Side-chain changes in a minibinder against an SMc04008-like domain

The surface that this minibinder covered on its target, a bacterial SMc04008-like domain-containing protein, was built mostly from helices. It included a hydrophobic patch, a stretch rich in charged side chains, a connecting loop and the C-terminal tail. All structures and binding effects described here were computed, not measured.

Target sequence: MTDPKTETIPDIRTASMAMSPDDIRNAEAAAFRRLLSHLAARPDVQNIELMNLAGFCRNCLANWYRDAATEAGHPIDKDAARLHVYGMPYEEWRALNQREATDDQKQAFERNRPQE

Starting binder, 93 residues: GITEESIEKAFELYKKLVDQLIKESKEGKYLQITVTEEVEKEFRRDVEEMEEVMKTMGLREKIRRLRRKFRHLSDYLLLFEIDYAEVKRILYQ

Here is the predicted structure of the unmutated complex.
């Protein structure tokens, strides 16, 4: 059971070893930055491949970032969010890296759509 | 919450997004996939079905049906350069 008795910081040694809410948020942000840099090192992986594999792509990450920025009181537009996720203007990334999907990828994308 | 007025706005925007998706696919822009004639017919049928829902159903059913249609559309919109944030905000606030 998670700790109704220990959910606060109980003593100085425990507190120095426990993550504060700010520590948790910082770790999550650092992990997100690592995810973006990892994806940037794999420009060969197309967004439709990510969609077929995991149900999200780089554009989803940009939308999630944009949503989070709005909730934090700092709304940004689509282009700013994509710039953040891609590390360059999206139209530049597309010109350098995006390819038309193969027939197999298109077929997989169609099979994954919601059923009635 | 979602009102009759806001669901009507969401549906008008949904229709515009369908039209934009089909137009951009036909223009042959630098895109990962195209919307085939079969998929275009599916989206057109979805619009017609939703028009009937808007005339005949209560608010809860309008919301449920439009959310389902929007999920299908949004997978395509993610692969295209089309912003759907306002429809999402209305439907999922």
């Amino acid at each position: 059971m998670t700790d109704p008795k220990t959910e606060t910081i109980p003593d100085i040694r425990t507190a120095s070893m426990a993550m504060s809410p700010d520590d948790i948020r910082n770790a999550e942000a650092a992990a997100f930055r690592r995810l973006l840099s990892h994806l940037a090192a794999r420009p060969d992986v197309q967004n439709i491949e990510l969609m077929n594999l995991a149900g999200f792509c780089r554009n989803c990450l940009a939308n999630w970032y944009r949503d989070a920025a709005t909730e934090a009181g700092h709304p940004i537009d689509k282009d700013a969010a994509r710039l953040h996720v891609y590390g360059m203007p999206y139209e530049e990334w597309r010109a350098l890296n995006q390819r038309e999907a193969t027939d197999d990828q298109k077929q997989a994308f169609e099979r994954n759509r919601p059923q009635e | 919450g979602i009102t009759e007025e806001s669901i009507e706005k969401a549906f008008e925007l949904y229709k515009k997004l369908v039209d934009q998706l089909i137009k951009e696919s036909k223009e042959g822009k630098y895109l990962q996939i195209t919307v085939t004639e079969e998929v275009e017919k599916e989206f057109r049928r979805d619009v017609e079905e939703m028009e009937e829902v808007m005339k005949t159903m209560g608010l809860r059913e309008k919301i449920r049906r439009l959310r389902r249609k929007f999920r299908h559309l949004s997978d395509y919109l993610l692969l295209f350069e089309i912003d759907y944030a306002e429809v999402k905000r209305i439907l999922y606030q």

At the outset, the binder's third helix laid D75, Y76, L78 and L79 across the patch around target I48, M51 and F109. The loop after that helix faced target R66, K78 and R94, while an earlier binder loop ran alongside target Q98 and A101. Each candidate was made from the incumbent, the best design up to that point, and compared with it.

The first candidate combined Q to D at position 32 with I to V at position 33. Its predicted binding versus the incumbent was far weaker. Binder Q32 had hydrogen-bonded to target Q98 and the backbones of I48 and A101, while its loop neighbour I33 rested against target K106 and F109. The candidate could not be placed reliably on the target, so neither change could be singled out.

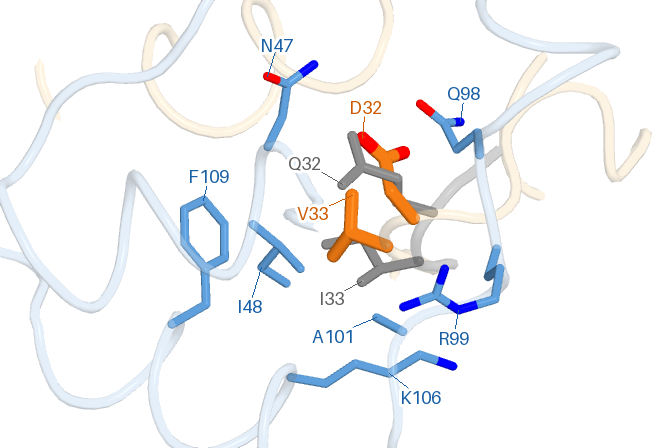
Q to D at position 32 and I to V at position 33 near target I48, Q98 and F109, with old side chains gray, new ones orange and target residues blue. Only one of the repeated predictions is pictured each time, with dashes for its possible hydrogen bonds; the description keeps to bonds found in a majority of the models.

For modelled binding, H to D at position 72 with Y to N at position 84 was very harmful. On the third helix, binder H72 had leaned on R113 and P114 of the target's tail, and binder Y84, in the following loop, had hydrogen-bonded to target N63. Shorter side chains might have missed both sites, but no dependable complex emerged to show it.

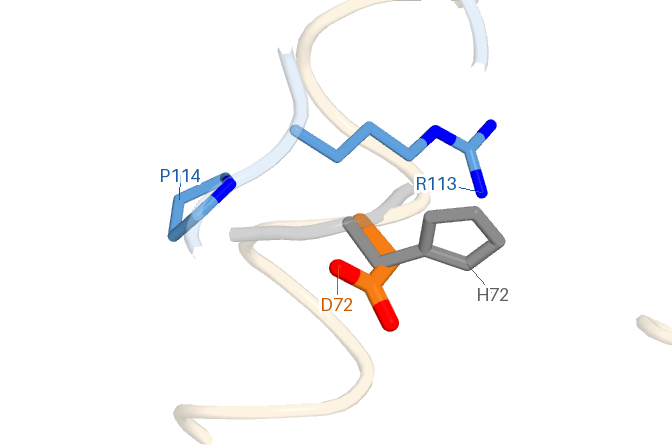
H to D at position 72, beside target R113 and P114.

Following Y to N at position 30, the binder was predicted to bind about as strongly as before, and the incumbent stayed. The loop tyrosine had lain against target R94, which asparagine only grazed. Binder Q32 lost its backbone hydrogen bond to target A101, while binder E81 gained bonds to target R82 and Y90, perhaps in compensation.

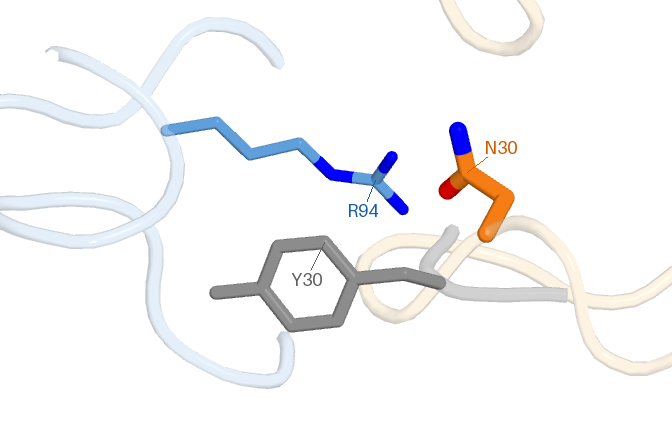
Y to N at position 30 near target R94, with the old binder laid onto the new pose.

Relative to the incumbent, E to D at position 81 seemed to favor complex formation greatly in the calculation. In the loop after the third helix, glutamate had formed a salt bridge with target R94 and a backbone hydrogen bond to target K78. Aspartate instead made salt bridges with target K78 and R82, keeping the contact with Y90, and binder Q32 settled against target I48. One methylene shorter, the side chain probably fitted this basic pair better, despite the like charge of target D79 nearby. This candidate became the incumbent.

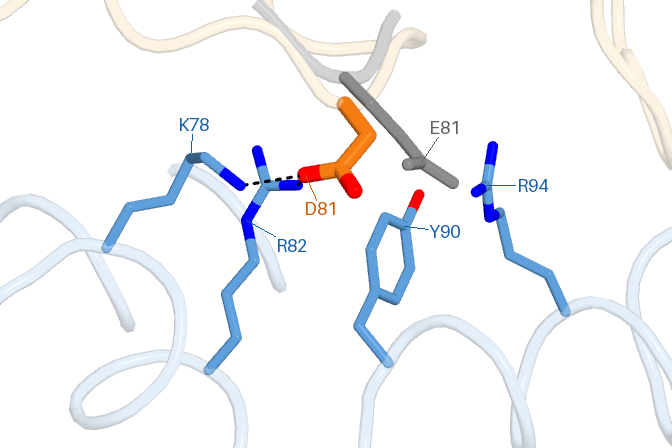
E to D at position 81, among target K78, R82, Y90 and R94.

The variant with Q to Y at position 32 and D to E at position 81 was expected to show far weaker binding than the incumbent. It gave up the aspartate that bridged target K78 and R82, along with the amide that bonded to target Q98. Its placement was too uncertain to reveal any new contacts.

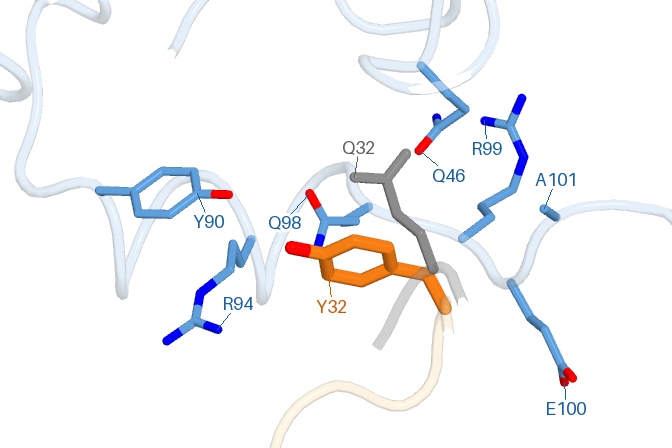
Q to Y at position 32 near target Q98 and A101, with the variant laid onto the earlier design's pose.

Next came Y to A at position 76, and predicted binding versus the incumbent was far weaker. This third-helix tyrosine had rested on target F109. No trustworthy arrangement was found with alanine, whose methyl group presumably covered too little of the target's aromatic ring.

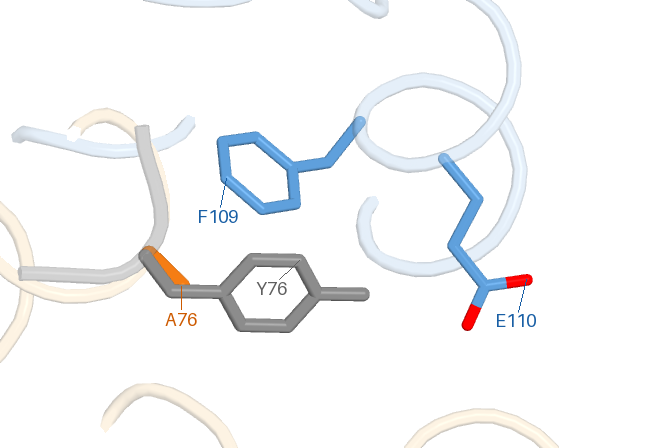
Y to A at position 76, beside target F109 and E110.

For computed binding, E to D at position 24 with D to N at position 83 was severely harmful. Binder E24, on the first helix, had no lasting contact with the target, whereas loop residue D83 had formed a salt bridge with target R66 and touched K78. Neutralizing that aspartate was the likelier cause, although the changes came together and gave no reliable structure.

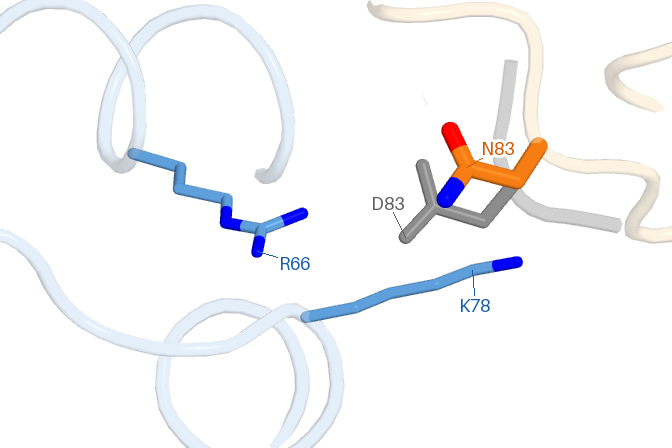
D to N at position 83, beside target R66 and K78.

Following F to T at position 80, the binder was predicted to bind more weakly. The phenylalanine, just past the third helix, had only brushed target N59 and R82, and threonine gained a backbone hydrogen bond to R82. Farther off, binder L31 engaged target R99 through A101, while binder Y30 and Q32 lost their hydrogen bonds to target Q98. The local contacts did not explain the decline.

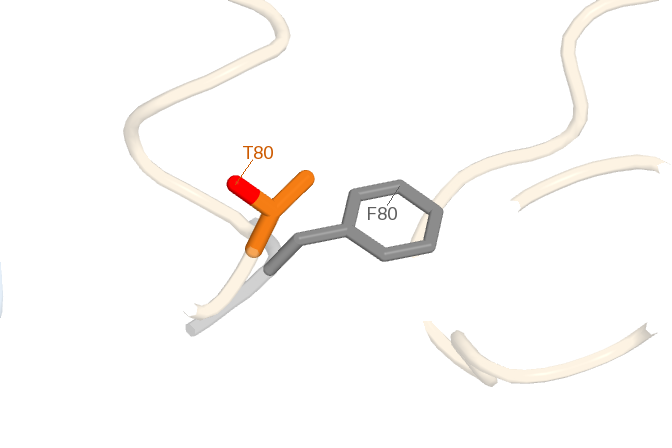
F to T at position 80, with no target residue close enough to be drawn.

Relative to the incumbent, K to G at position 29 with Q to F at position 32 seemed to disfavor the modelled complex heavily. Binder K29 had made only glancing contact with target R94, but Q32 had tied the same loop to target I48, Q98 and A101. Phenylalanine has no amide for hydrogen bonding, and glycine may have loosened the loop. With no well-defined complex, either remained possible.

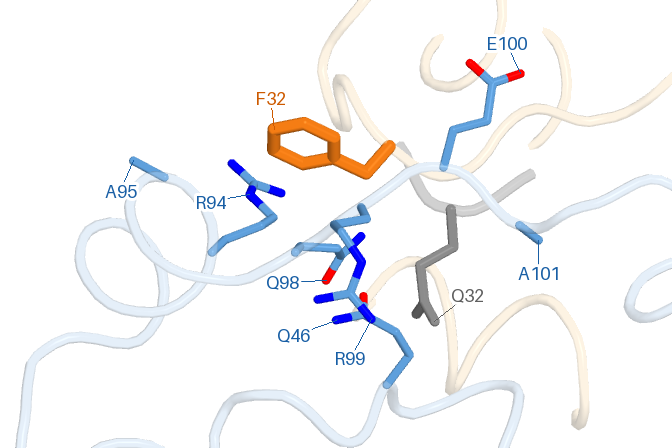
Q to F at position 32, near target Q46, Q98 and A101.

The candidate carrying R to S at position 68 and I to Q at position 82 was expected to bind far more weakly than the incumbent. From the third helix, binder R68 had hydrogen-bonded to the backbone of target Q115 and lain against E116, a reach that serine probably lacked. Binder I82 had scarcely met target K78 and R82, though it may have supported its own loop. This candidate could not be positioned with any certainty.

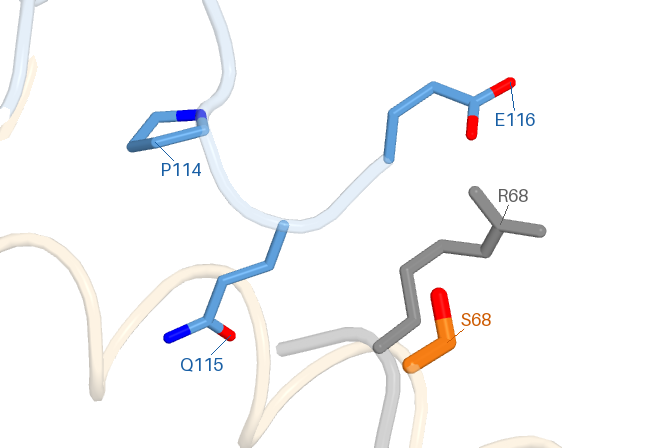
R to S at position 68, beside target P114, Q115 and E116.

With Y to T at position 76, predicted binding versus the incumbent was weaker. Where tyrosine had sat against target F109, threonine merely skimmed F109 and R113. Contacts along the tail shifted too: binder K69 gained a salt bridge with target E116, while binder R68 lost its bond to target Q115 and binder H72 left target P114. As with alanine, a small side chain seemed a poor substitute for the ring.

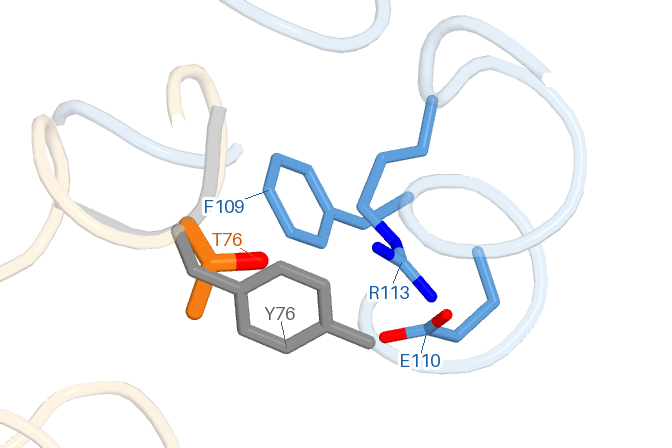
Y to T at position 76, beside target F109, E110 and R113.

For modelled binding, Q to Y at position 32 with Y to V at position 76 was very harmful. The pair removed both the amide that bonded to target Q98 and the ring that met target F109. No credible binding arrangement emerged, and the cost could not be divided between them.

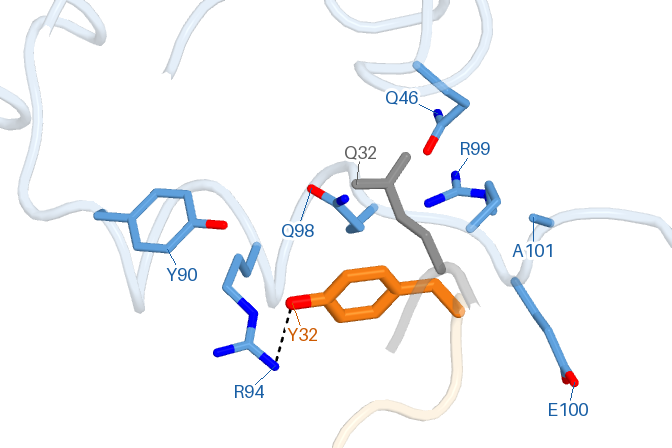
Q to Y at position 32, near target R94, Q98 and A101.

Following Q to Y at position 32 alone, the binder was predicted to bind far more weakly. Tyrosine still lay against target I48 and Q98 and kept the backbone pairing with A101, but the hydrogen bonds to Q98 and the I48 backbone were gone. Binder Y30 also drew away from target A95, and binder L78 from target M51. Filling the site was apparently not enough without glutamine's amide, which can both donate and accept hydrogen bonds.

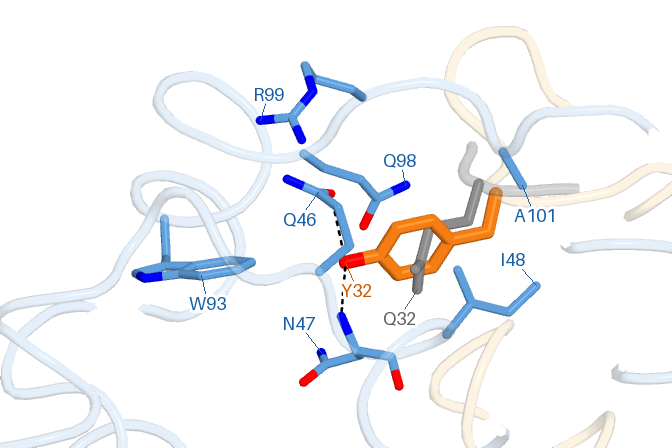
Q to Y at position 32, among target I48, Q98 and A101.

Relative to the incumbent, L to F at position 79 seemed to disfavor complex formation strongly in the calculation. At the end of the third helix, leucine had nestled among target N47, I48 and F109. Phenylalanine kept those partners and added M51, but binder Q32 traded its hydrogen bonds with target Q98 and A101 for others with Q46 and R99. Because both binder residues touched target I48, the larger ring may have crowded the glutamine's loop out of place.

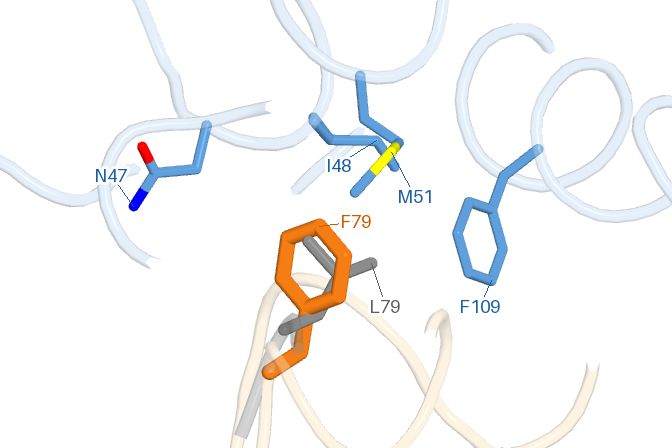
L to F at position 79, among target N47, I48, M51 and F109.

The variant with H to R at position 72 and D to W at position 75 was expected to show stronger binding than the incumbent. Binder D75 had held a carboxylate against the nonpolar target residues M51 and F109. Tryptophan kept both contacts, spread onto target G55, N112, R113 and P114, and hydrogen-bonded to the F109 backbone. One helical turn away, arginine retained histidine's contact with target P114 and added a salt bridge to E116, although it lay near the like charge of R113. Binder R68 lost its bond to target Q115. The indole plausibly suited this patch better than an acid, but neither change was tested alone. Both were carried forward, with D81, in the new incumbent.

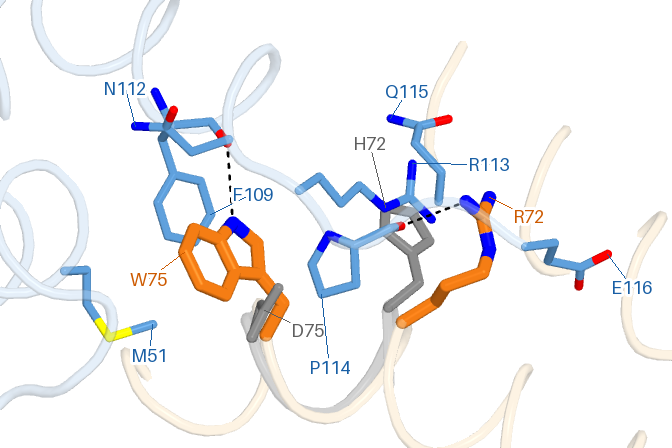
D to W at position 75 and H to R at position 72, near target M51, F109, R113, P114 and E116.

For L to F at position 79 with F to D at position 80, predicted binding versus the incumbent was far weaker. Binder F79 again reached target M51, and D80 added a backbone hydrogen bond to target K78 while keeping the one that this incumbent made to R82. Binder Y30 and Q32, however, lost their hydrogen bonds to target Q98. The disturbance resembled that with F79 alone, leaving the aspartate's share unclear.

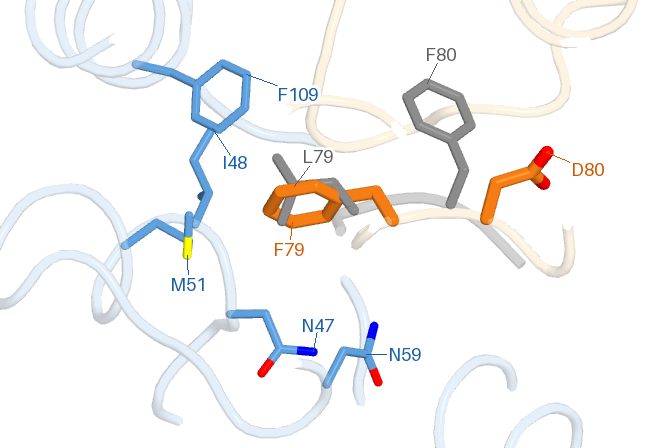
L to F at position 79 and F to D at position 80, near target I48, M51, N59 and F109.

For computed binding, F to T at position 80 was inconsequential in this background, and it was not kept. Both residues made a backbone hydrogen bond to target R82. Binder L31 again engaged target R99 through A101 as binder Y30 lost its contacts. This time binder Q32 did not lose its bond to target Q98, which might explain why the same change had cost more earlier.

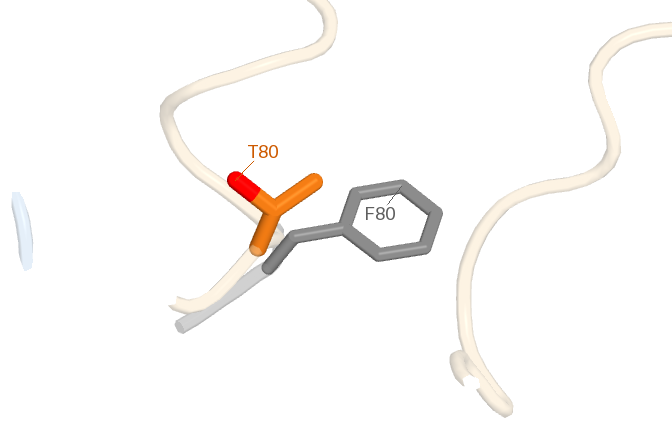
F to T at position 80, with no target residue within drawing distance.

Following R to A at position 72 and D to Y at position 81, the binder was predicted to bind about as strongly as before, so the incumbent stood. Alanine gave up the salt bridge to target E116 but also removed a positive charge from beside R113. Tyrosine lost aspartate's salt bridges to target K78, R82 and R94, escaped its repulsion from D79 and E91, and settled against N59, A62, K78 and R82, hydrogen-bonding to the K78 backbone. Binder Q32 lost its bond to target Q98, and binder L79 gained one to target N59. Gains and losses may have cancelled, within each site or between them.

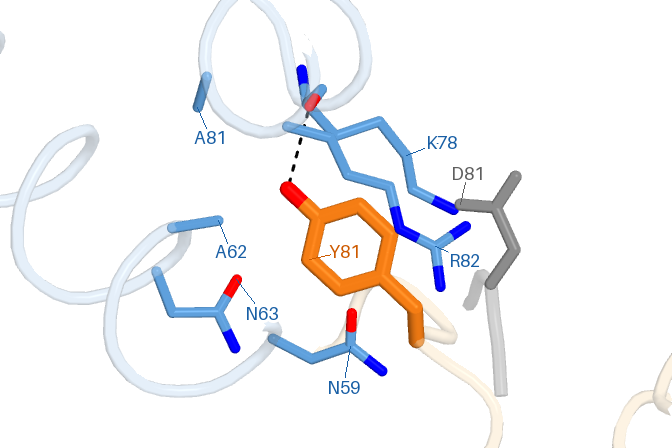
D to Y at position 81 near target N59, A62, K78 and R82, with the old binder laid onto the new pose.

The best-ranked design of the series carried E to D at position 81, H to R at position 72 and D to W at position 75. It gave a confidently modelled interface and was predicted to bind far more strongly than the starting binder.

Final binder sequence: GITEESIEKAFELYKKLVDQLIKESKEGKYLQITVTEEVEKEFRRDVEEMEEVMKTMGLREKIRRLRRKFRRLSWYLLLFDIDYAEVKRILYQ

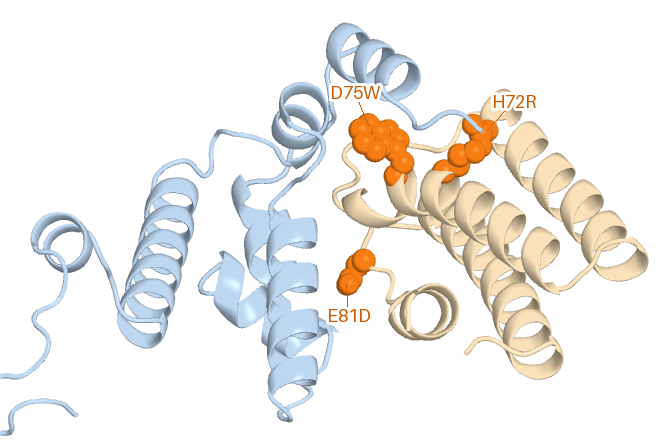
The whole final complex, with the target pale blue, the binder pale orange and the side chains that differ from the start as orange spheres.

The predictions favored a binder helix that covered target I48, M51 and F109 with well-fitted hydrophobic side chains: tyrosine at position 76, leucine at 79, and tryptophan at 75, introduced together with arginine at 72. Binder L78 completed that face but was never varied. They also favored glutamine at position 32, hydrogen-bonding to the target's I48 backbone and Q98. Facing target K78 and R82, aspartate at position 81 was much preferred to glutamate, although tyrosine was tolerated alongside alanine at 72. An acid at position 83, opposite target R66, looked worth keeping, as did binder R68 and Y84, on the weaker evidence of paired changes.

The choices to avoid were an aromatic ring at position 32, a small side chain at 76 and phenylalanine at 79. On this surface, an added contact did not ensure stronger predicted binding, and each had to be weighed against what it disturbed elsewhere.